The target is the regulatory protein RecX from Bacteroidia.

Target sequence: MDFKTALNKASSLCSRQEQCCFDIRKKLQKWNVLPDDQEKILDLLVQEKFIDESRFATSYVRDKFRFNNWGREKIRWQLKQKGISNENIDHALAQIDEDEYKKTLSSLLKKKKEQLKNTEFNKVKAALIRNAVSKGFEMDIIFPIVEQLLLKNQKN

Starting minibinder: MSRRDERERLREELRRLEARIDALEFVIEELEGEEDPFVKSVRDRVIAFLERVIEQLRRALRELRRA

In silico complex, binder last:
């Protein structure tokens, strides 16, 4: 694919959705764009603000938290795989409202607990922790929520 | 706070920490053999957290011995 065609196609993708350099580079490689042209295209997209990796990280964090219910550790893992800087990752993750984050986790665990009502009580705590940690939530947040959730059931 | 009240607080802390250790050991075992690179990183983080909880337990035991 020639330079101008690839630049126009990549610019169009950026206009429809936030993109990072890693994802666009993969598309340019798949389109058989020459390596020197790939770097020139990426430089132009960044210079012209078609790519802004702070904007990308912010959009990515919002979407994965809201629609996939991922915790910060899983979102961080995925953004690191895309070569996003620690500064941009930390800034984007800090925008999640902490109360909303904890409420989302608590809601997910309440739903999971209902799915486990035929499970032995000694296995319920571990299953809740496994579910939350697999979604990328932090252990320091998981344990107080799980412990409080299971204490409330003892009173019932 | 009296010595008796401090000892009871520490014993409750120990029970809480022991329950966390038991749950973490079970989770680590359940994550064994997973090939997904993210899940492997989760298992490593759970192991690191378990080590922190064990150290918290050791500190609480030392404090109980002094109280």
């Amino acid at each position: 694919m020639d330079f101008k065609t690839a630049l126009n196609k990549a610019s169009s993708l950026c206009s429809r959705q936030e993109q990072c350099c890693f994802d666009i580079r993969k598309k340019l490689q798949k389109w058989n764009v020459l390596p020197d042209d790939q770097e020139k295209i990426l430089d132009l997209l960044v210079q012209e603000k078609f790519i802004d990796e702070s904007r990308f990280a912010t959009s990515y964090v919002r979407d994965k938290f809201r629609f996939n219910n991922w915790g910060r550790e899983k979102i961080r893992w995925q953004l690191k795989q895309k070569g996003i800087s620690n500064e941009n990752i930390d800034h984007a993750l800090a925008q999640i409202d902490e109360d909303e984050y904890k409420k989302t986790l608590s809601s997910l665990l309440k739903k999971k607990k209902e799915q486990l009502k035929n499970t032995e009580f000694n296995k319920v705590k571990a299953a809740l922790i496994r579910n939350a940690v697999s979604k990328g939530f932090e252990m320091d947040i998981i344990f107080p929520i799980v412990e409080q959730l299971l204490l409330k059931n003892q009173k019932n | 706070m009296s010595r008796r009240d401090e000892r009871e607080r520490l014993r409750e802390e120990l029970r809480r920490l022991e329950a966390r250790i038991d749950a973490l050991e079970f989770v680590i075992e359940e994550l064994e053999g997973e090939e997904d690179p993210f899940v492997k990183s989760v298992r490593d983080r759970v192991i690191a957290f378990l080590e922190r909880v064990i150290e918290q337990l050791r500190r609480a035991l030392r404090e109980l011995r002094r109280a």

Every structure and every judgment about binding here comes from computation rather than experiment.

What does V27E+F38Y do to the starting design? The binder's V27 lies against the target's A126, I129 and R130, and its F38 against the target's K74 and W77. The calculation strongly disfavors this mutant. E27 loses R130, while Y38 adds RecX's E73 and G136 and a hydrogen bond to the K74 backbone. A charge beside nonpolar A126 and I129 may be the cost, though neither change is tested alone.

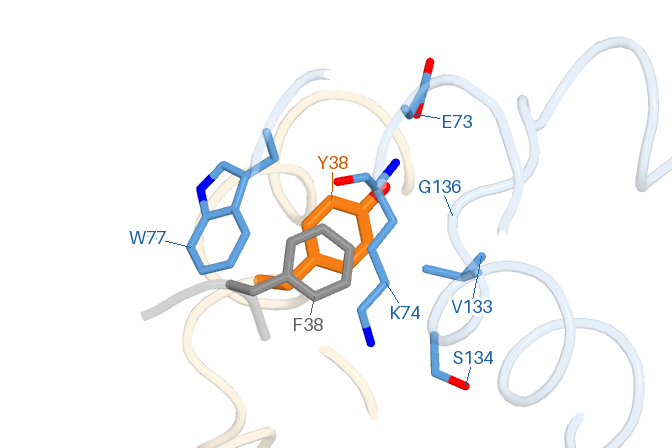
F38Y, with the old side chain in gray, the new one in orange, and target residues including E73, K74 and W77 in blue. Here and below, any dashes link polar atoms that lie close in one sampled model; a bond that most other predictions lack is treated as absent in the text.

Can lysine stand in for arginine in R20K? R20, on the binder's first helix, touches the target's F143 and forms a salt bridge with its E147. The change is expected to reduce affinity. K20 keeps F143 but loses the bridge, perhaps because lysine has a shorter reach.

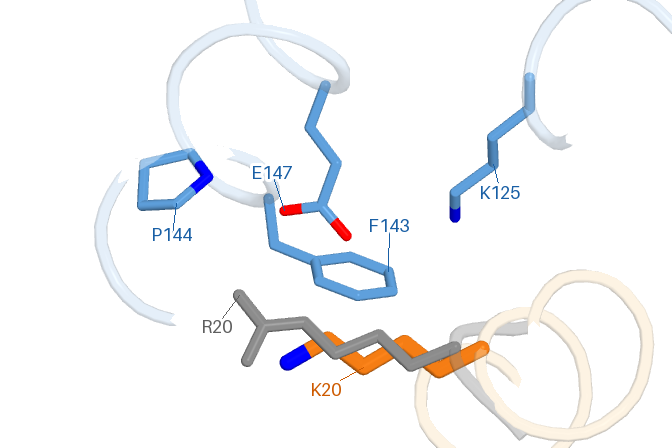
R20K beside the target's K125, F143 and E147.

How does A19N+R52K fare? A19 grazes the target's K125, and R52 pairs with the target's D140. Predicted binding is about the same, so the starting design remains the running best. N19 still grazes K125 and K52 makes no lasting contact, which suggests that the D140 bridge is dispensable.

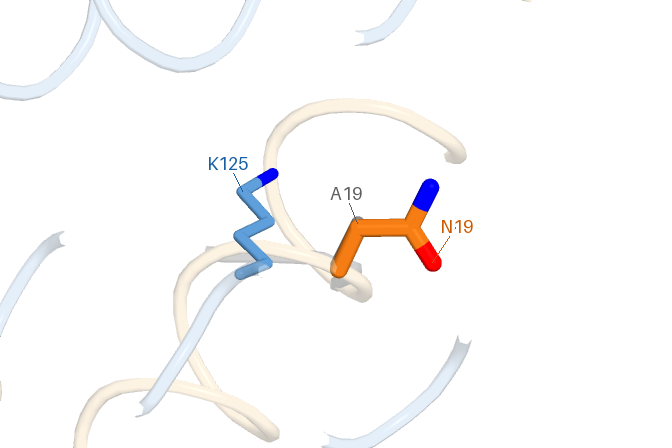
A19N near the target's K125.

What happens with L31D+R45Y? L31 rests on the target's R130, while R45 forms a salt bridge with the target's E73. The pair is predicted to destabilize the complex severely, and the binder can no longer be placed reliably. Removing either a nonpolar contact or a charge pair could contribute.

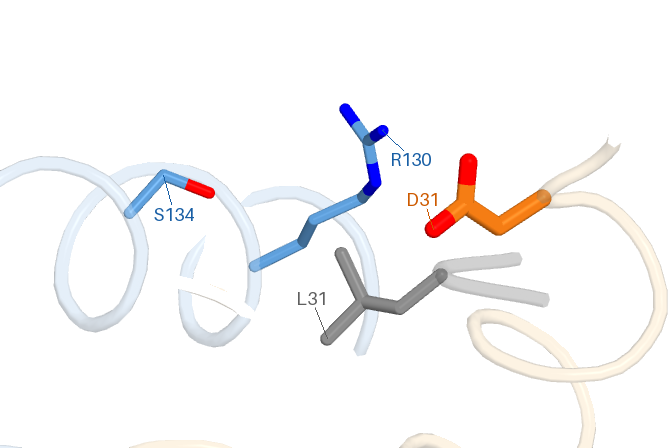
L31D laid onto the earlier design's pose, with the target's R130 and S134.

And R45H+F49L? Both changes fall on the second helix, where R45 pairs with RecX's E73 and F49 lies against its M139 and F143. The predicted effect is negative. H45 has no stable partner, L49 only brushes M139, and the binder shifts, breaking the bridge from its R20 to the target's E147. The aromatic ring may help hold the binder in position, although the two changes are not separated here.

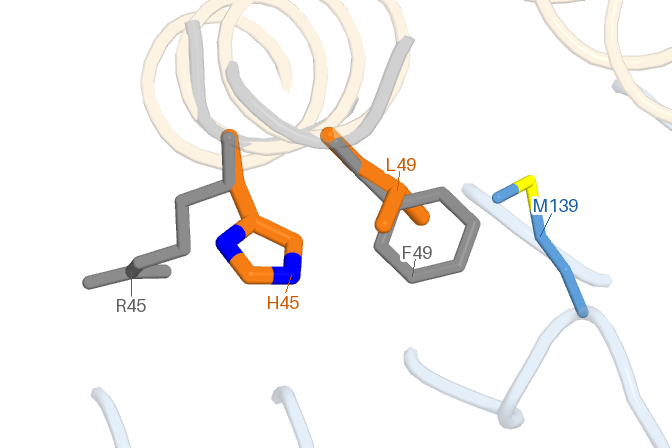
R45H+F49L with the target's M139, the old binder laid onto the new pose.

Does one extra carbon matter in V39I? V39, on the second helix, makes no consistent contact with RecX. The change is predicted to improve binding, and this mutant becomes the running best. I39 meets the target's S134, so the longer side chain probably fills a small gap.

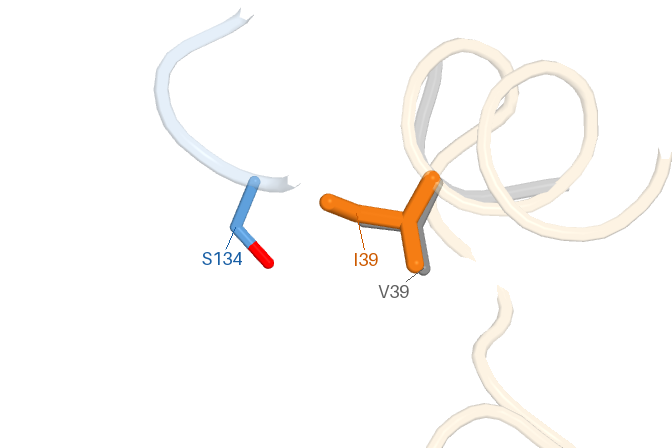
V39I next to the target's S134.

With I39 carried forward, what does E30V+F38N do? E30 forms a salt bridge with the target's R130, and F38 sits against the target's K74 and W77. A large loss of affinity is expected, and no dependable arrangement of the complex emerges. Small, polar asparagine is plausibly a poor substitute for a ring beside tryptophan, though losing the acid may also count.

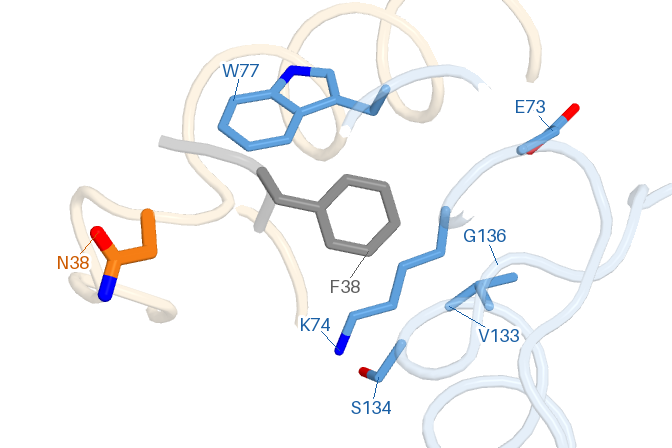
F38N laid onto the earlier design's pose, with target residues including K74 and W77.

What comes of R16I+L24F? R16 skims the target's E147, and L24 touches the target's F143. The calculation shows no real preference, so neither change is kept. I16 skims RecX's Q154, and F24 spreads across its K125, I129 and F143. Nearby losses, including the contact between the binder's R20 and F143, may offset what the larger ring adds.

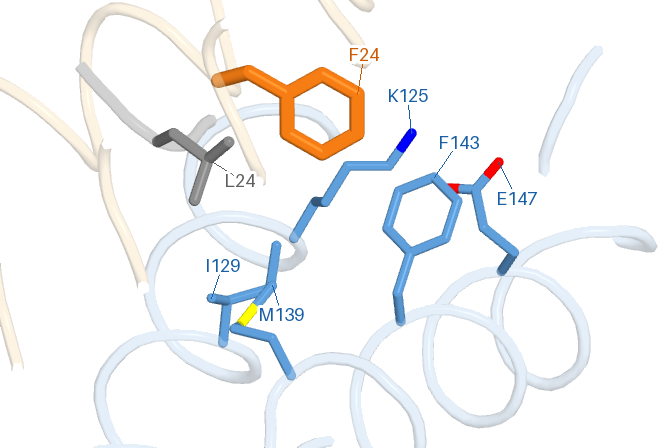
L24F among target residues including K125, I129 and F143.

How does the complex respond to F49T? The ring being replaced lies on the target's M139 and F143. This change is predicted to impair binding sharply. T49 makes no sustained contact, and the binder slides much as it does with R45H+F49L. Since this change comes alone, it is good evidence that F49 anchors the binder on that hydrophobic patch.

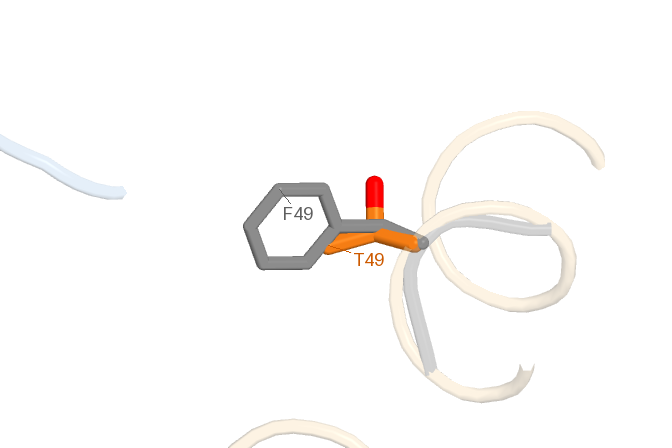
F49T, with the old binder laid onto the new pose.

What about L24A? L24 reaches the target's F143 from the first helix. The calculation disfavors the mutant. A24 hardly reaches F143, and the binder's V46 trades the target's V133 for M139. A salt bridge appears between the binder's E34 and the target's R130, but it apparently cannot make up for the missing hydrophobic bulk.

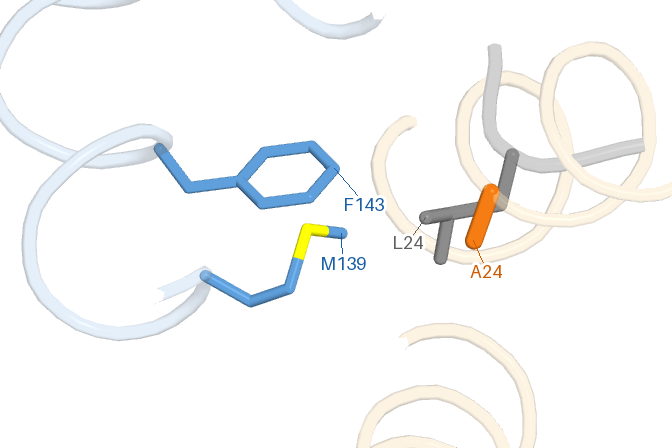
L24A with the target's M139 and F143.

Where does L31Q+I39Y lead? L31 and I39 contact the target's R130 and S134, respectively. The predicted effect is strongly negative. Q31 keeps only a glancing contact with R130, while Y39 still meets S134. The binder's V27 and V46 lose the target's A126 and V133, so tyrosine's bulk or glutamine's polarity may disturb the neighboring fit.

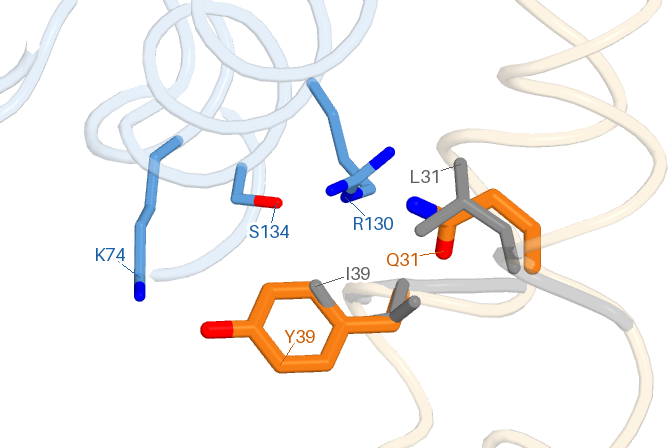
L31Q+I39Y near the target's K74, R130 and S134.

What is the effect of A19K+R20N? A19 brushes the target's K125, while R20 touches the target's F143 and pairs with its E147. This mutant is expected to enhance affinity, and both changes join the running best. K19 has no regular partner, but N20 keeps F143 and forms hydrogen bonds to both K125 and E147. A neutral amide may suit a spot between opposite charges better than a positive side chain does, though a role for K19 cannot be excluded.

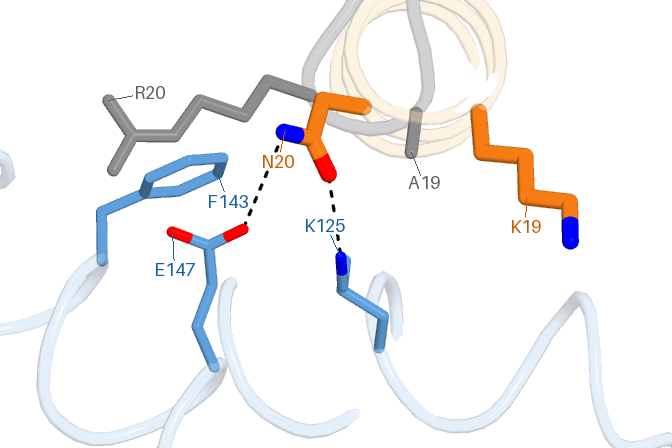
A19K+R20N with the target's K125, F143 and E147.

Does S41H+A48G alter the picture? S41 leans on the target's W77, and A48 has no persistent contact. Computed binding is essentially unchanged, and the running best stands. H41 also leans on W77 and G48 stays out of contact, so a ring at position 41 seems to offer little in this pairing.

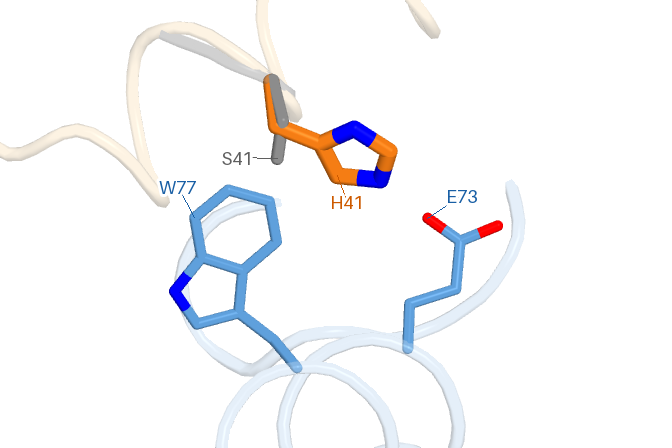
S41H beside the target's E73 and W77.

How about L31A+F49L? In the running best, L31 lightly touches the target's R130 and S134, while F49 covers the target's M139, D140 and F143. The mutant is heavily disfavored by the calculation, which finds no convincing placement for it. That fits the earlier replacements of F49, but trimming L31 may share the blame.

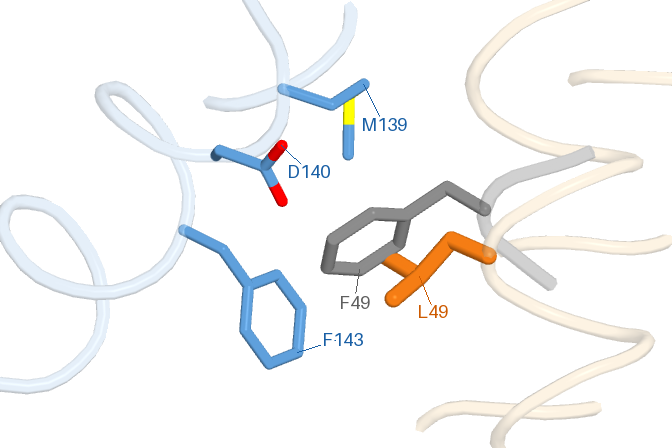
F49L laid onto the earlier design's pose, with the target's M139, D140 and F143.

What does L31E do on its own? The leucine has only slight contact with the target's R130 and S134. The change is predicted to destabilize the complex greatly, leaving the binder's position uncertain. Such light contacts do not explain so large an effect. Leucine may support the binder's own fold, and a nearby target arginine is evidently no guarantee that an acid will fit.

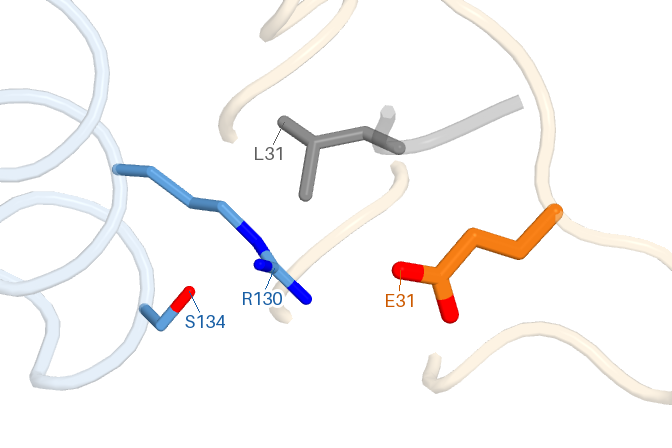
L31E laid onto the earlier design's pose, with the target's R130 and S134.

How is V27K received? V27 nestles against the target's A126, I129 and R130. Predicted affinity falls steeply. K27 loses I129 and brings its positive charge close to R130, where repulsion is likely. Together with the mutant containing V27E, this suggests that the site takes neither charge well.

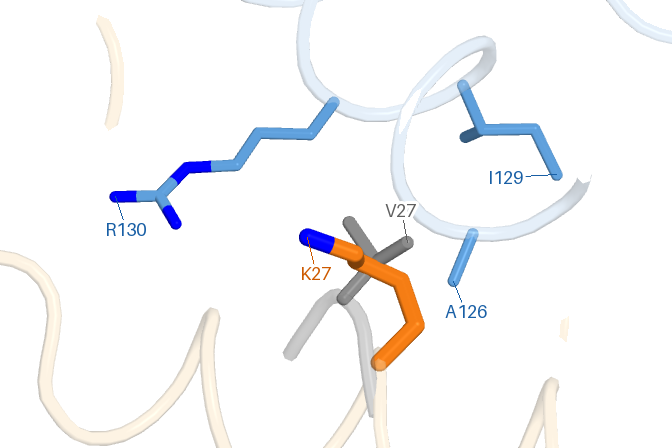
V27K facing the target's A126, I129 and R130.

What follows from E30Q+R45N? E30 and R45 form salt bridges with the target's R130 and E73, respectively. The predicted effect is roughly neutral, and the changes are not carried forward. Q30 still lies against R130, and N45 forms a hydrogen bond with E73. Neutral polar contacts appear able to replace both bridges.

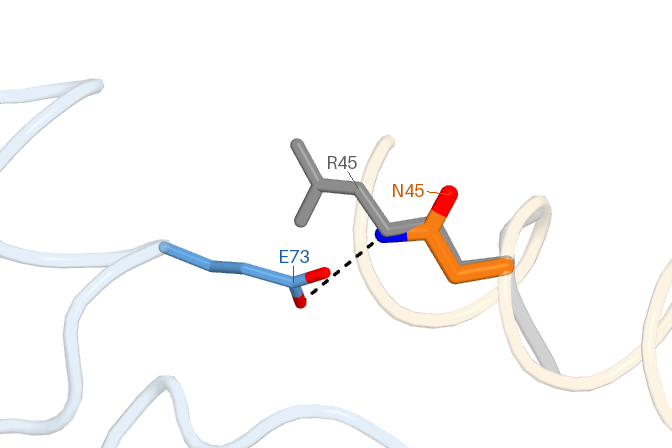
R45N near the target's E73.

What does V27T+R45K bring? V27 contacts the target's A126, I129 and R130, while R45 rests against the target's E73 and pairs with its charge. The calculation favors this mutant, making it the running best. T27 keeps A126 and I129, and K45 keeps the salt bridge. The binder's K19 and N20 now reach the target's F121, although N20 leaves F143. Threonine, uncharged and shaped like valine, may let the first helix settle differently, but neither change can be credited alone.

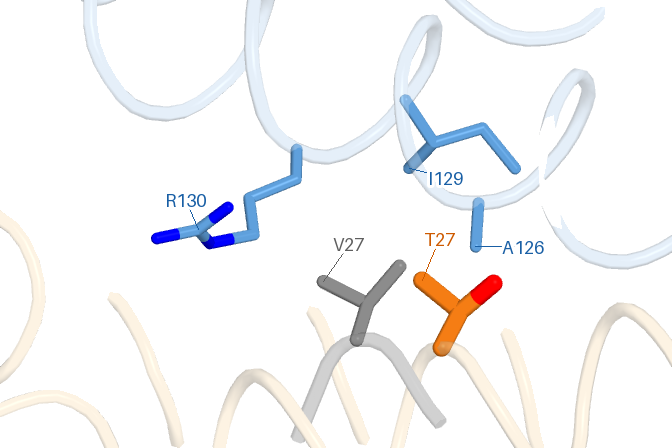
V27T with the target's A126, I129 and R130.

The best design overall carries A19K+R20N+V27T+V39I+R45K. It is predicted to bind far better than the starting design, and its interface is modelled with confidence.

Final sequence: MSRRDERERLREELRRLEKNIDALEFTIEELEGEEDPFIKSVRDKVIAFLERVIEQLRRALRELRRA

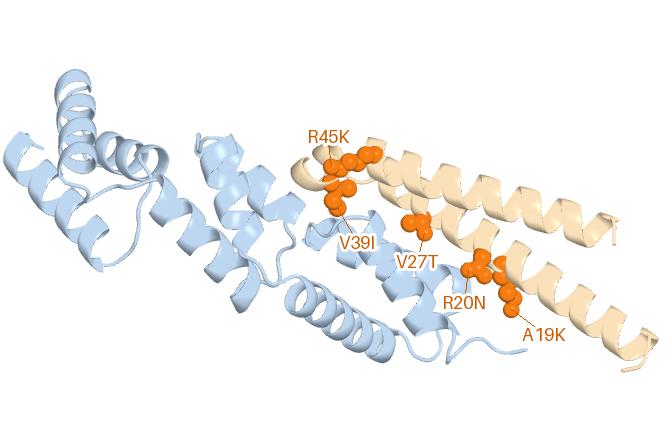
The whole final complex, with the target in pale blue, the binder in pale orange, and side chains that differ from the start as orange spheres.

The predictions favor a binder that covers RecX's hydrophobic M139 and F143, with phenylalanine at binder position 49 and a substantial nonpolar side chain, leucine or perhaps phenylalanine, at 24. They also favor isoleucine at 39 to reach the target's S134, and a small, branched, uncharged residue at 27 against the target's A126 and I129. Leucine is worth keeping at 31 despite its sparse contacts. So is phenylalanine at 38 against the target's K74 and W77, although it is only ever replaced alongside another change.

The polar positions allow more freedom. Asparagine at 20, which forms a hydrogen bond with the target's K125, is favored together with lysine at 19. Arginine, lysine or asparagine at 45 can each engage the target's E73, and the salt bridges from binder positions 30 and 52 look optional. The predictions argue against a charge at 27, an acid at 31, lysine at 20, and smaller side chains at 24 or 49.